# Design review: a nanobody against a bacterial DUF2158 domain-containing protein

Target, a bacterial DUF2158 domain-containing protein: MEYSIGEIVQLKSGGPQMTVQRIIGSDSFNLIIKAADEFMKTQGFKEGDIVCQWFNGNKLESGTFKAEGLKKPE

Starting nanobody, numbered sequentially rather than by an antibody scheme: QWQLVESGGGLVQAGGSLRLSCTASGFTVSDYIMGWYRQTAGNEREWVAFIFPNGGTYYADSVKGRFTISRDNAKNTVYLQMNSLKPEDTAVYYCATFDILLGTILSWGQGTPVTVSS

Here is the predicted structure of the unmutated complex.
């Protein structure tokens, strides 16, 4: 399943709708983002992992998810 | 609350050196990507150098070999050692904290002006 920045997704297991903010290892002309992705890969993240944000009440939270565990809302 | 306070700017002759300091409060600098940006009047801020949690460093081509970013975790402080300064290095220098997950700047300092005279 392919996702795009700005897209709304959910975990297949349930939970809130989330906004895709970044895709690890996607091409970027921004050097700091490219370097950040390389650092994340040294920490066990993989290319294609999806960084999302969502609200928990008024609190904005973020997390990184494998694309295989996400779905588009119906 | 998160704060970044820069110091060490001033007037220096071309070929001279300055060391900028950025002391953080409210968070631990070694947990984040920390960086230095600079801005001349009428232009966008440009990145200069950044240091990653693992200690890796990156530099803009215009400053490689002349500037060194480092940090002192005990003092919660990031440094920019600027050597062989040129008039082109004249700018306001800003310390910044970058969120690795979001790919955005979380916090900026107020800036410290550097003037390099010929």

All structures and binding effects described here were computed, not measured.

## L101I and G103A

With L101I and G103A in CDR3, predicted binding stayed about level. The binder's Ile101 kept the backbone hydrogen bond to target Arg22 and the contact with Met40, and also reached Val51. Its Ala103 rested against target Arg22 and Ile33, which glycine had only grazed. Binder Phe50 lost target Ala35, however, perhaps offsetting these gains. The starting design was retained.

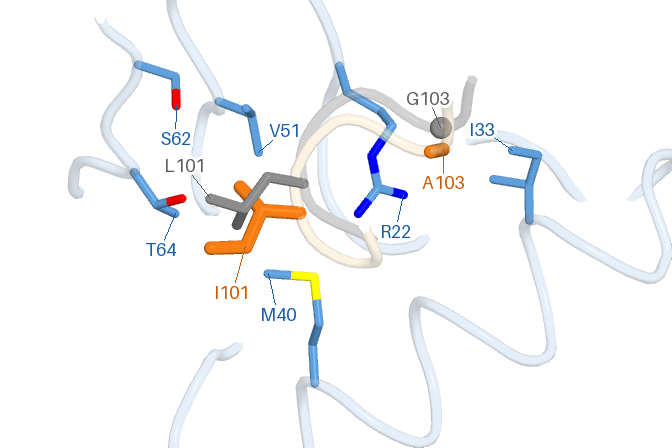
L101I and G103A, with old side chains in gray, new ones in orange, and target residues including Arg22, Ile33, Met40 and Val51 in blue. The close-ups each come from a single predicted structure, whose polar contacts are dashed; the description keeps to bonds found in a majority of the models.

## I33M, F52N, L101I and T104R

These four mutations left the nanobody a stronger predicted binder. In CDR1, the binder's Ile33 had only brushed the target, whereas Met33 lay against the helical Ala35 and Ala36. In CDR2, Asn52 gave up phenylalanine's packing on those alanines but kept target Phe39. In CDR3, Ile101 held its bond to target Arg22 but lost Met40, and Arg104 just reached target Gln53, where threonine had made no lasting contact.

Flexible methionine may have taken over the surface that Phe52 vacated, but the effects could not be separated. This mutant became the best design so far.

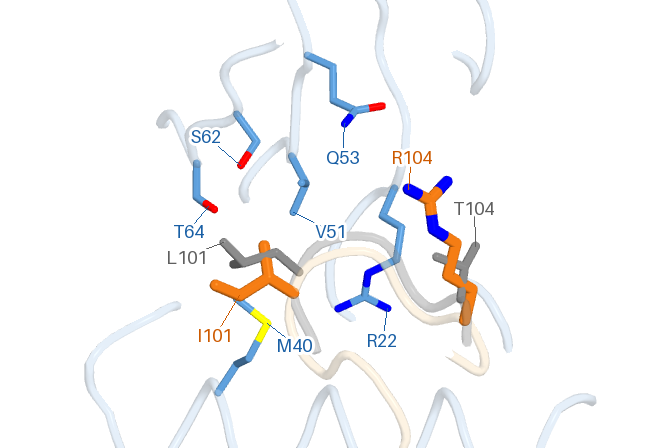
L101I and T104R near target Arg22, Met40, Val51 and Gln53.

## F50Y, I100V, I101Y and G103K

When these mutations were made, modelled recognition of the target deteriorated sharply. No reliable pose emerged, so only the old contacts offered clues. Binder Phe50 had lain against target Ile32, where an added hydroxyl might be hard to bury. Binder Gly103 had sat beside target Arg22, where lysine could bring both crowding and charge repulsion. None of the four mutations was kept from this mutant.

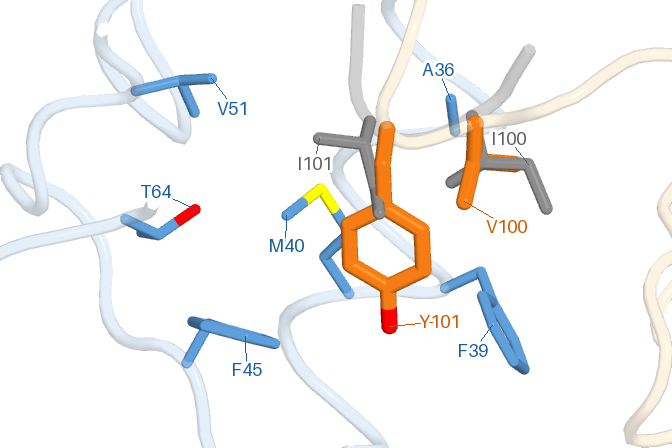
I100V and I101Y near target Ala36, Phe39, Met40 and Phe45.

## F98I, I100Y, L102S and R104L

With these CDR3 mutations, predicted binding fell steeply, and the nanobody could not be placed with confidence. Its Phe98 had covered target Ile32 and Ile33, its Ile100 had fitted against Ala36, Phe39 and Met40, and its Leu102 and, faintly, Arg104 had met Gln53. Shrinking positions 98 and 102 while enlarging 100 plausibly spoiled the loop's fit. The mutant was discarded.

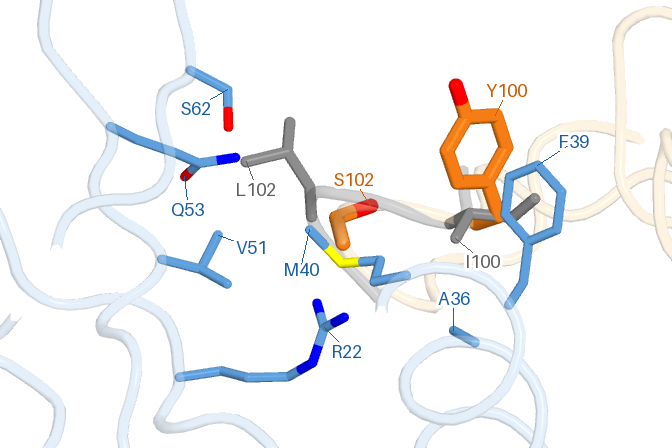
I100Y and L102S near target Arg22, Ala36, Phe39, Met40 and Gln53.

## I100V and I101Y

I100V and I101Y made the nanobody a stronger binder in the prediction. Both positions kept their backbone hydrogen bonds to target Arg22. Val100 still touched target Ala36 and Phe39, while Tyr101 took over Met40 and extended to Phe45. The aromatic ring probably covered this hydrophobic surface better than isoleucine had.

The pair was carried forward. Its success also suggested that the earlier collapse of the mutant containing it had involved F50Y, G103K or both.

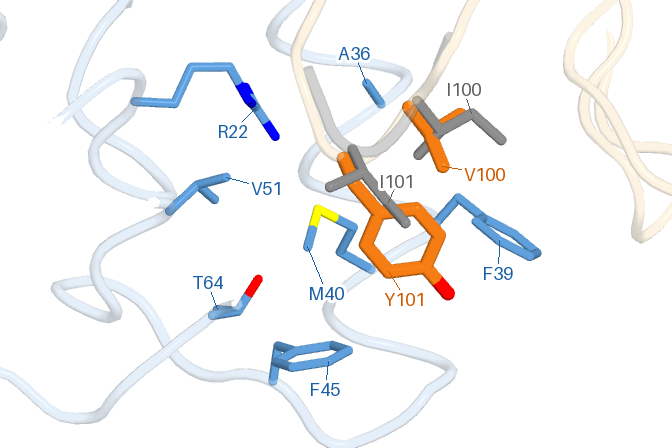
I100V and I101Y with target Arg22, Ala36, Phe39, Met40 and Phe45.

## Y58W, F98Y, Y101F and R104L

Once these mutations were introduced, predicted recognition worsened greatly, leaving no trustworthy pose. Binder Tyr58 had touched target Ala35, Phe98 had met Ile32 and Ile33, and Tyr101 had met Met40 and Phe45, while Arg104 had skimmed Gln21 and Gln53. A bulkier ring at 58 or a hydroxyl among the target's isoleucines could have been costly, but no single cause could be identified. The best design so far stood.

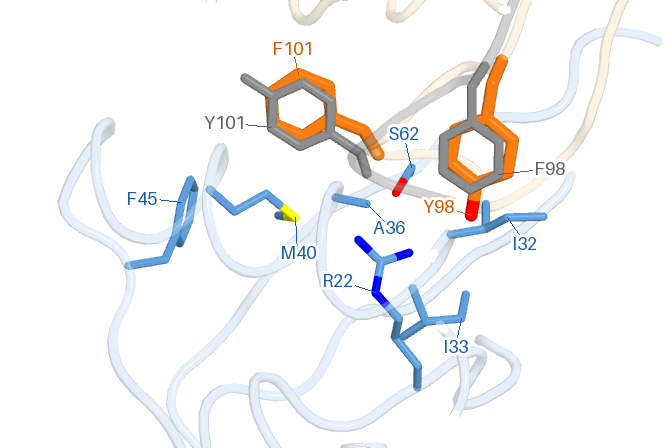
Y101F and F98Y near target Arg22, Ile32, Ile33, Met40 and Phe45.

## Y58V

With Y58V alone, predicted binding went up. This CDR2 residue lay against target Ala35 both before and after, so the contacts did not explain the gain. A compact aliphatic side chain may simply have fitted beside the helix more easily than a large ring. Val58 was carried forward.

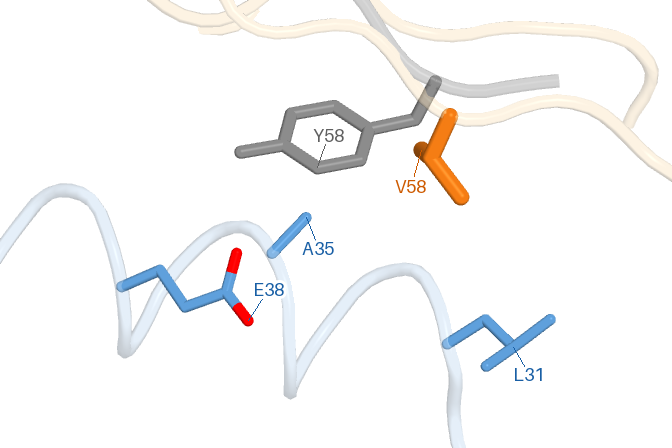
Y58V beside target Leu31, Ala35 and Glu38.

## G103A

G103A left the nanobody an about equally good predicted binder. The added methyl turned a glancing approach to target Arg22 and Ile33 into packing, and binder Leu102 picked up target Gln21. There was apparently room for alanine, but the extra contacts brought no clear benefit, and Gly103 stayed.

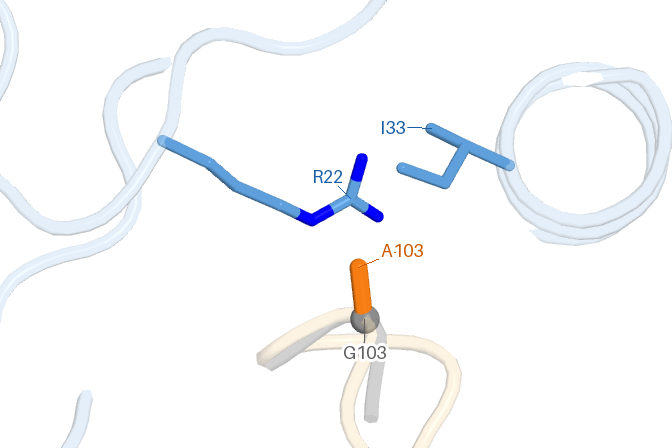
G103A beside target Arg22 and Ile33.

## N52Y and N54T

When N52Y and N54T were made in CDR2, computed recognition deteriorated. Like the asparagine it replaced, Tyr52 hydrogen-bonded to the backbone of target Ala35 and touched Phe39, and it added packing against Ala35. Thr54 preserved the contact with target Phe39. Elsewhere, binder Met33 lost target Ala36 and binder Val58 lost Ala35, suggesting that the larger ring held its neighbors away from the helix. Both asparagines were retained.

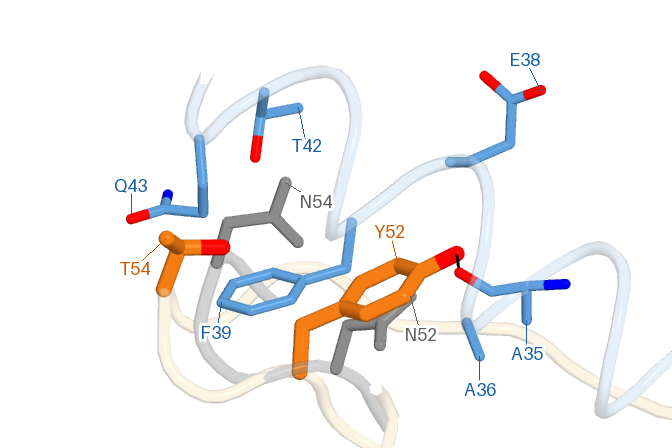
N52Y and N54T near target Ala35, Ala36, Phe39 and Thr42.

## F50W and V100I

With F50W and V100I, predicted binding dropped sharply. The mutated residues kept their target partners: Ile32 for position 50, and Ala36, Phe39 and Met40 for position 100. Binder Leu102 gained target Gln21, but binder Asn52 lost its hydrogen bond to the Ala35 backbone. Because earlier designs had accommodated Ile100, the bulk of tryptophan was the likelier cause, although it was not tested alone. Neither mutation was kept.

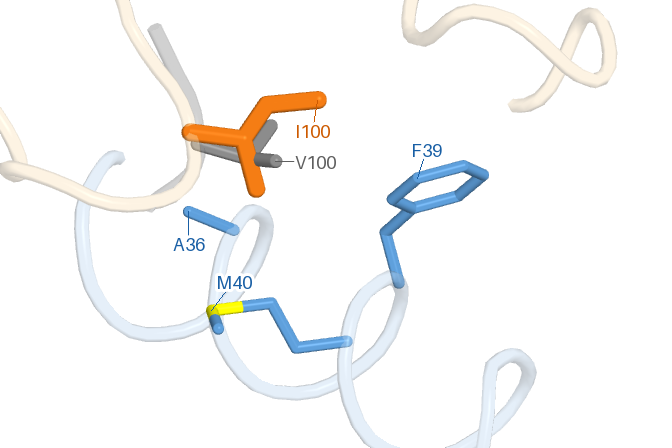
V100I beside target Ala36, Phe39 and Met40.

## G103A and I105L

Together, G103A and I105L yielded a stronger predicted binder. Ala103 again settled against target Arg22 and Ile33, while position 105 had no persistent target contact with either side chain. Farther away, binder Phe50 gained target Leu31 and Ala35, and binder Asn54 formed a hydrogen bond to Thr42. In exchange, the binder's Met33, Trp47 and Tyr101 lost target Ile32, Leu31 and Phe45, respectively.

G103A alone had been neutral in the same background, so Leu105 appeared to matter, by itself or with Ala103, perhaps by adjusting how CDR3 seated the nanobody. Both were carried forward.

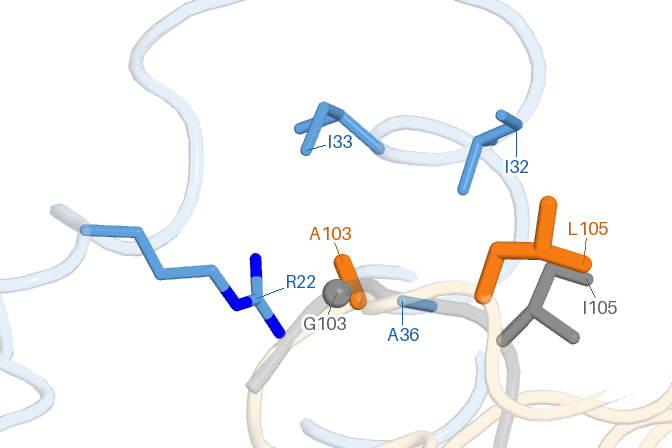
G103A and I105L with target Arg22, Ile32, Ile33 and Ala36.

## V58L and Y59W

After V58L and Y59W, modelled recognition continued essentially unaltered. Leu58 kept target Leu31 and Ala35 and added Lys34, while Trp59 lost tyrosine's faint contact with target Leu31. The binder's framework Lys64 also no longer sat near the like charge of target Lys34. These seemingly useful changes gave no net gain, so Val58 and Tyr59 remained.

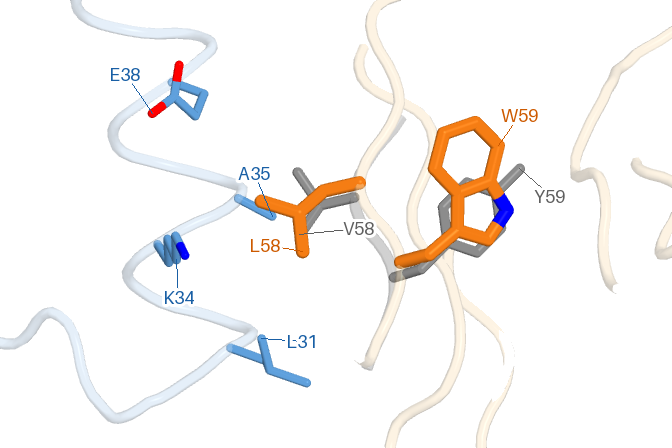
V58L and Y59W near target Leu31, Lys34, Ala35 and Glu38.

## F98D and V100W

With F98D and V100W, predicted binding went far down, and no dependable pose was found. Aspartate put a charge where binder Phe98 had covered the nonpolar target Ile32. Tryptophan demanded much more room than Val100 had occupied against target Ala36 and Phe39. Either could have disrupted the interface, and both were dropped.

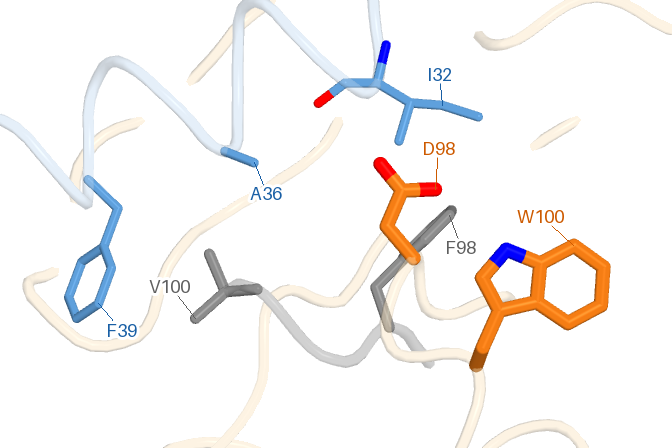
V100W and F98D laid onto the earlier design's pose, with target Ile32, Ala36 and Phe39.

## N52F

N52F, which restored the starting residue, left the nanobody a weaker predicted binder. Phenylalanine touched target Ala35 and Phe39 but could not supply asparagine's hydrogen bond to the Ala35 backbone. Binder Asn54 also lost its bond to target Thr42, and binder Met33 and Val58 lost Ala35 and Leu31, respectively. In this background the small polar residue seemed to suit the helix better, and Asn52 stayed.

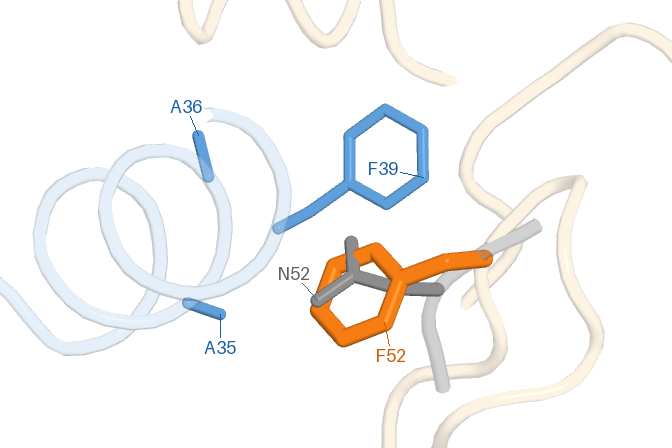
N52F beside target Ala35, Ala36 and Phe39.

## N52Y

When N52Y was made alone, predicted recognition deteriorated severely. Tyr52 kept the hydrogen bond to the backbone of target Ala35 and lay against Ala35 and Phe39, so that bond was evidently not sufficient. The losses were again among its neighbors: binder Met33, Phe50 and Asn54 parted from target Ala36, Leu31 and Thr42, respectively. This pointed to excess bulk at position 52, and the mutation was rejected.

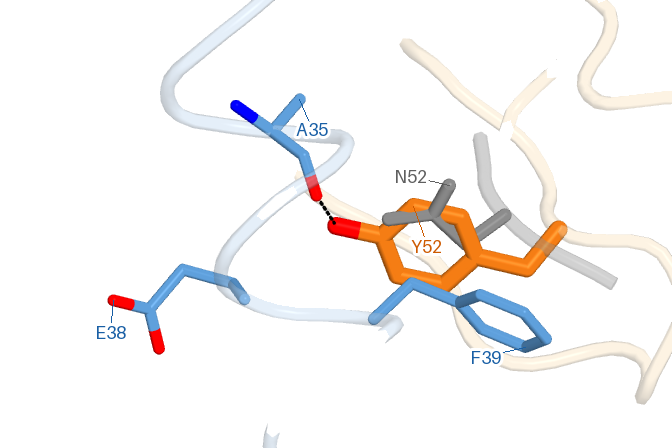
N52Y beside target Ala35, Glu38 and Phe39.

## N52M and L102G

With N52M and L102G, computed binding fell a long way. Met52 touched target Ala35 and Phe39 without the hydrogen bond. Gly102 gave up leucine's packing against target Gln21 and Gln53 and only grazed Arg22. The flanking binder residues Tyr101 and Ala103 lost target Phe39 and Arg22, respectively, possibly because glycine loosened the loop. Separation of binder Lys64 from target Lys34 did not compensate, and neither mutation was adopted.

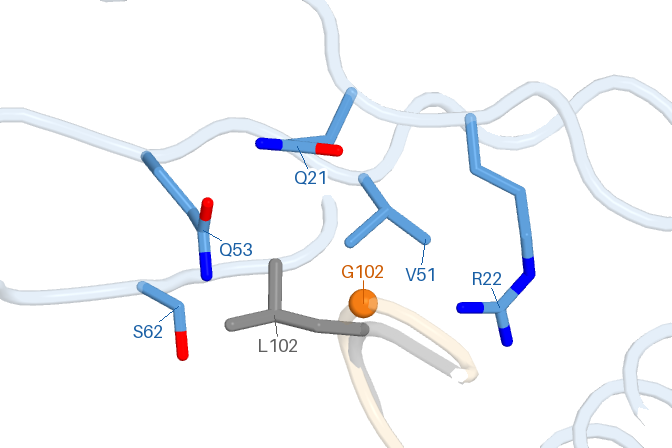
L102G near target Gln21, Arg22 and Gln53.

## The final design: I33M, F52N, Y58V, I100V, L101Y, G103A, T104R and I105L

The best design overall was the one completed by G103A and I105L. It was predicted to bind far better than the starting nanobody, with a confidently modelled interface.

Final sequence: QWQLVESGGGLVQAGGSLRLSCTASGFTVSDYMMGWYRQTAGNEREWVAFINPNGGTVYADSVKGRFTISRDNAKNTVYLQMNSLKPEDTAVYYCATFDVYLARLLSWGQGTPVTVSS

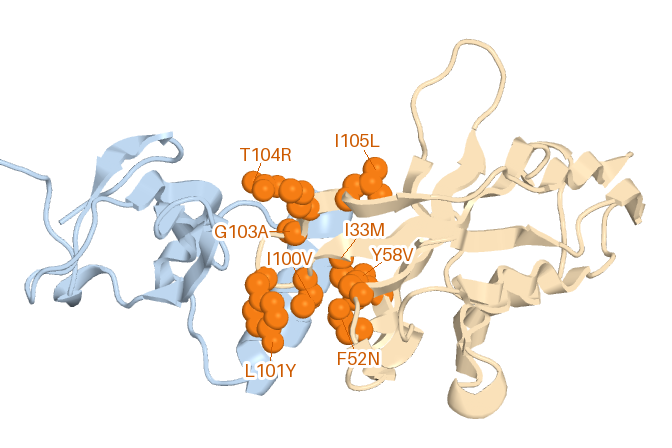
The whole final complex, with the target in pale blue, the binder in pale orange and side chains that differ from the start as orange spheres.

## What this target wants from a binder

The predictions favored closely fitted hydrophobic cover for the target's helical surface from Leu31 to Met40. The binder's Trp47, Phe50 and Phe98 gathered around target Ile32, Met33 covered Ala35 and Ala36, and Pro53 met Phe39. Binder position 58 did best with an aliphatic residue such as valine. Small polar residues suited positions 52 and 54, where asparagines bonded to the target's Ala35 backbone and Thr42.

In CDR3, the favored arrangement was a compact Val100 beside an aromatic Tyr101, both anchored by backbone hydrogen bonds to target Arg22. Leu102 lay against target Gln21 and Gln53, and Arg104 bonded to Gln53. Ala103 was part of a gain only alongside Leu105, which itself made no steady target contact.

The predictions argued most directly against aromatic residues at binder position 52. On the less certain evidence of combined mutations, they also disfavored larger rings at 50, aromatics at 100, lysine at 103, leucine at 104, replacing Phe98 and shortening Leu102. Added contacts alone often brought no predicted benefit, particularly when neighboring residues lost theirs.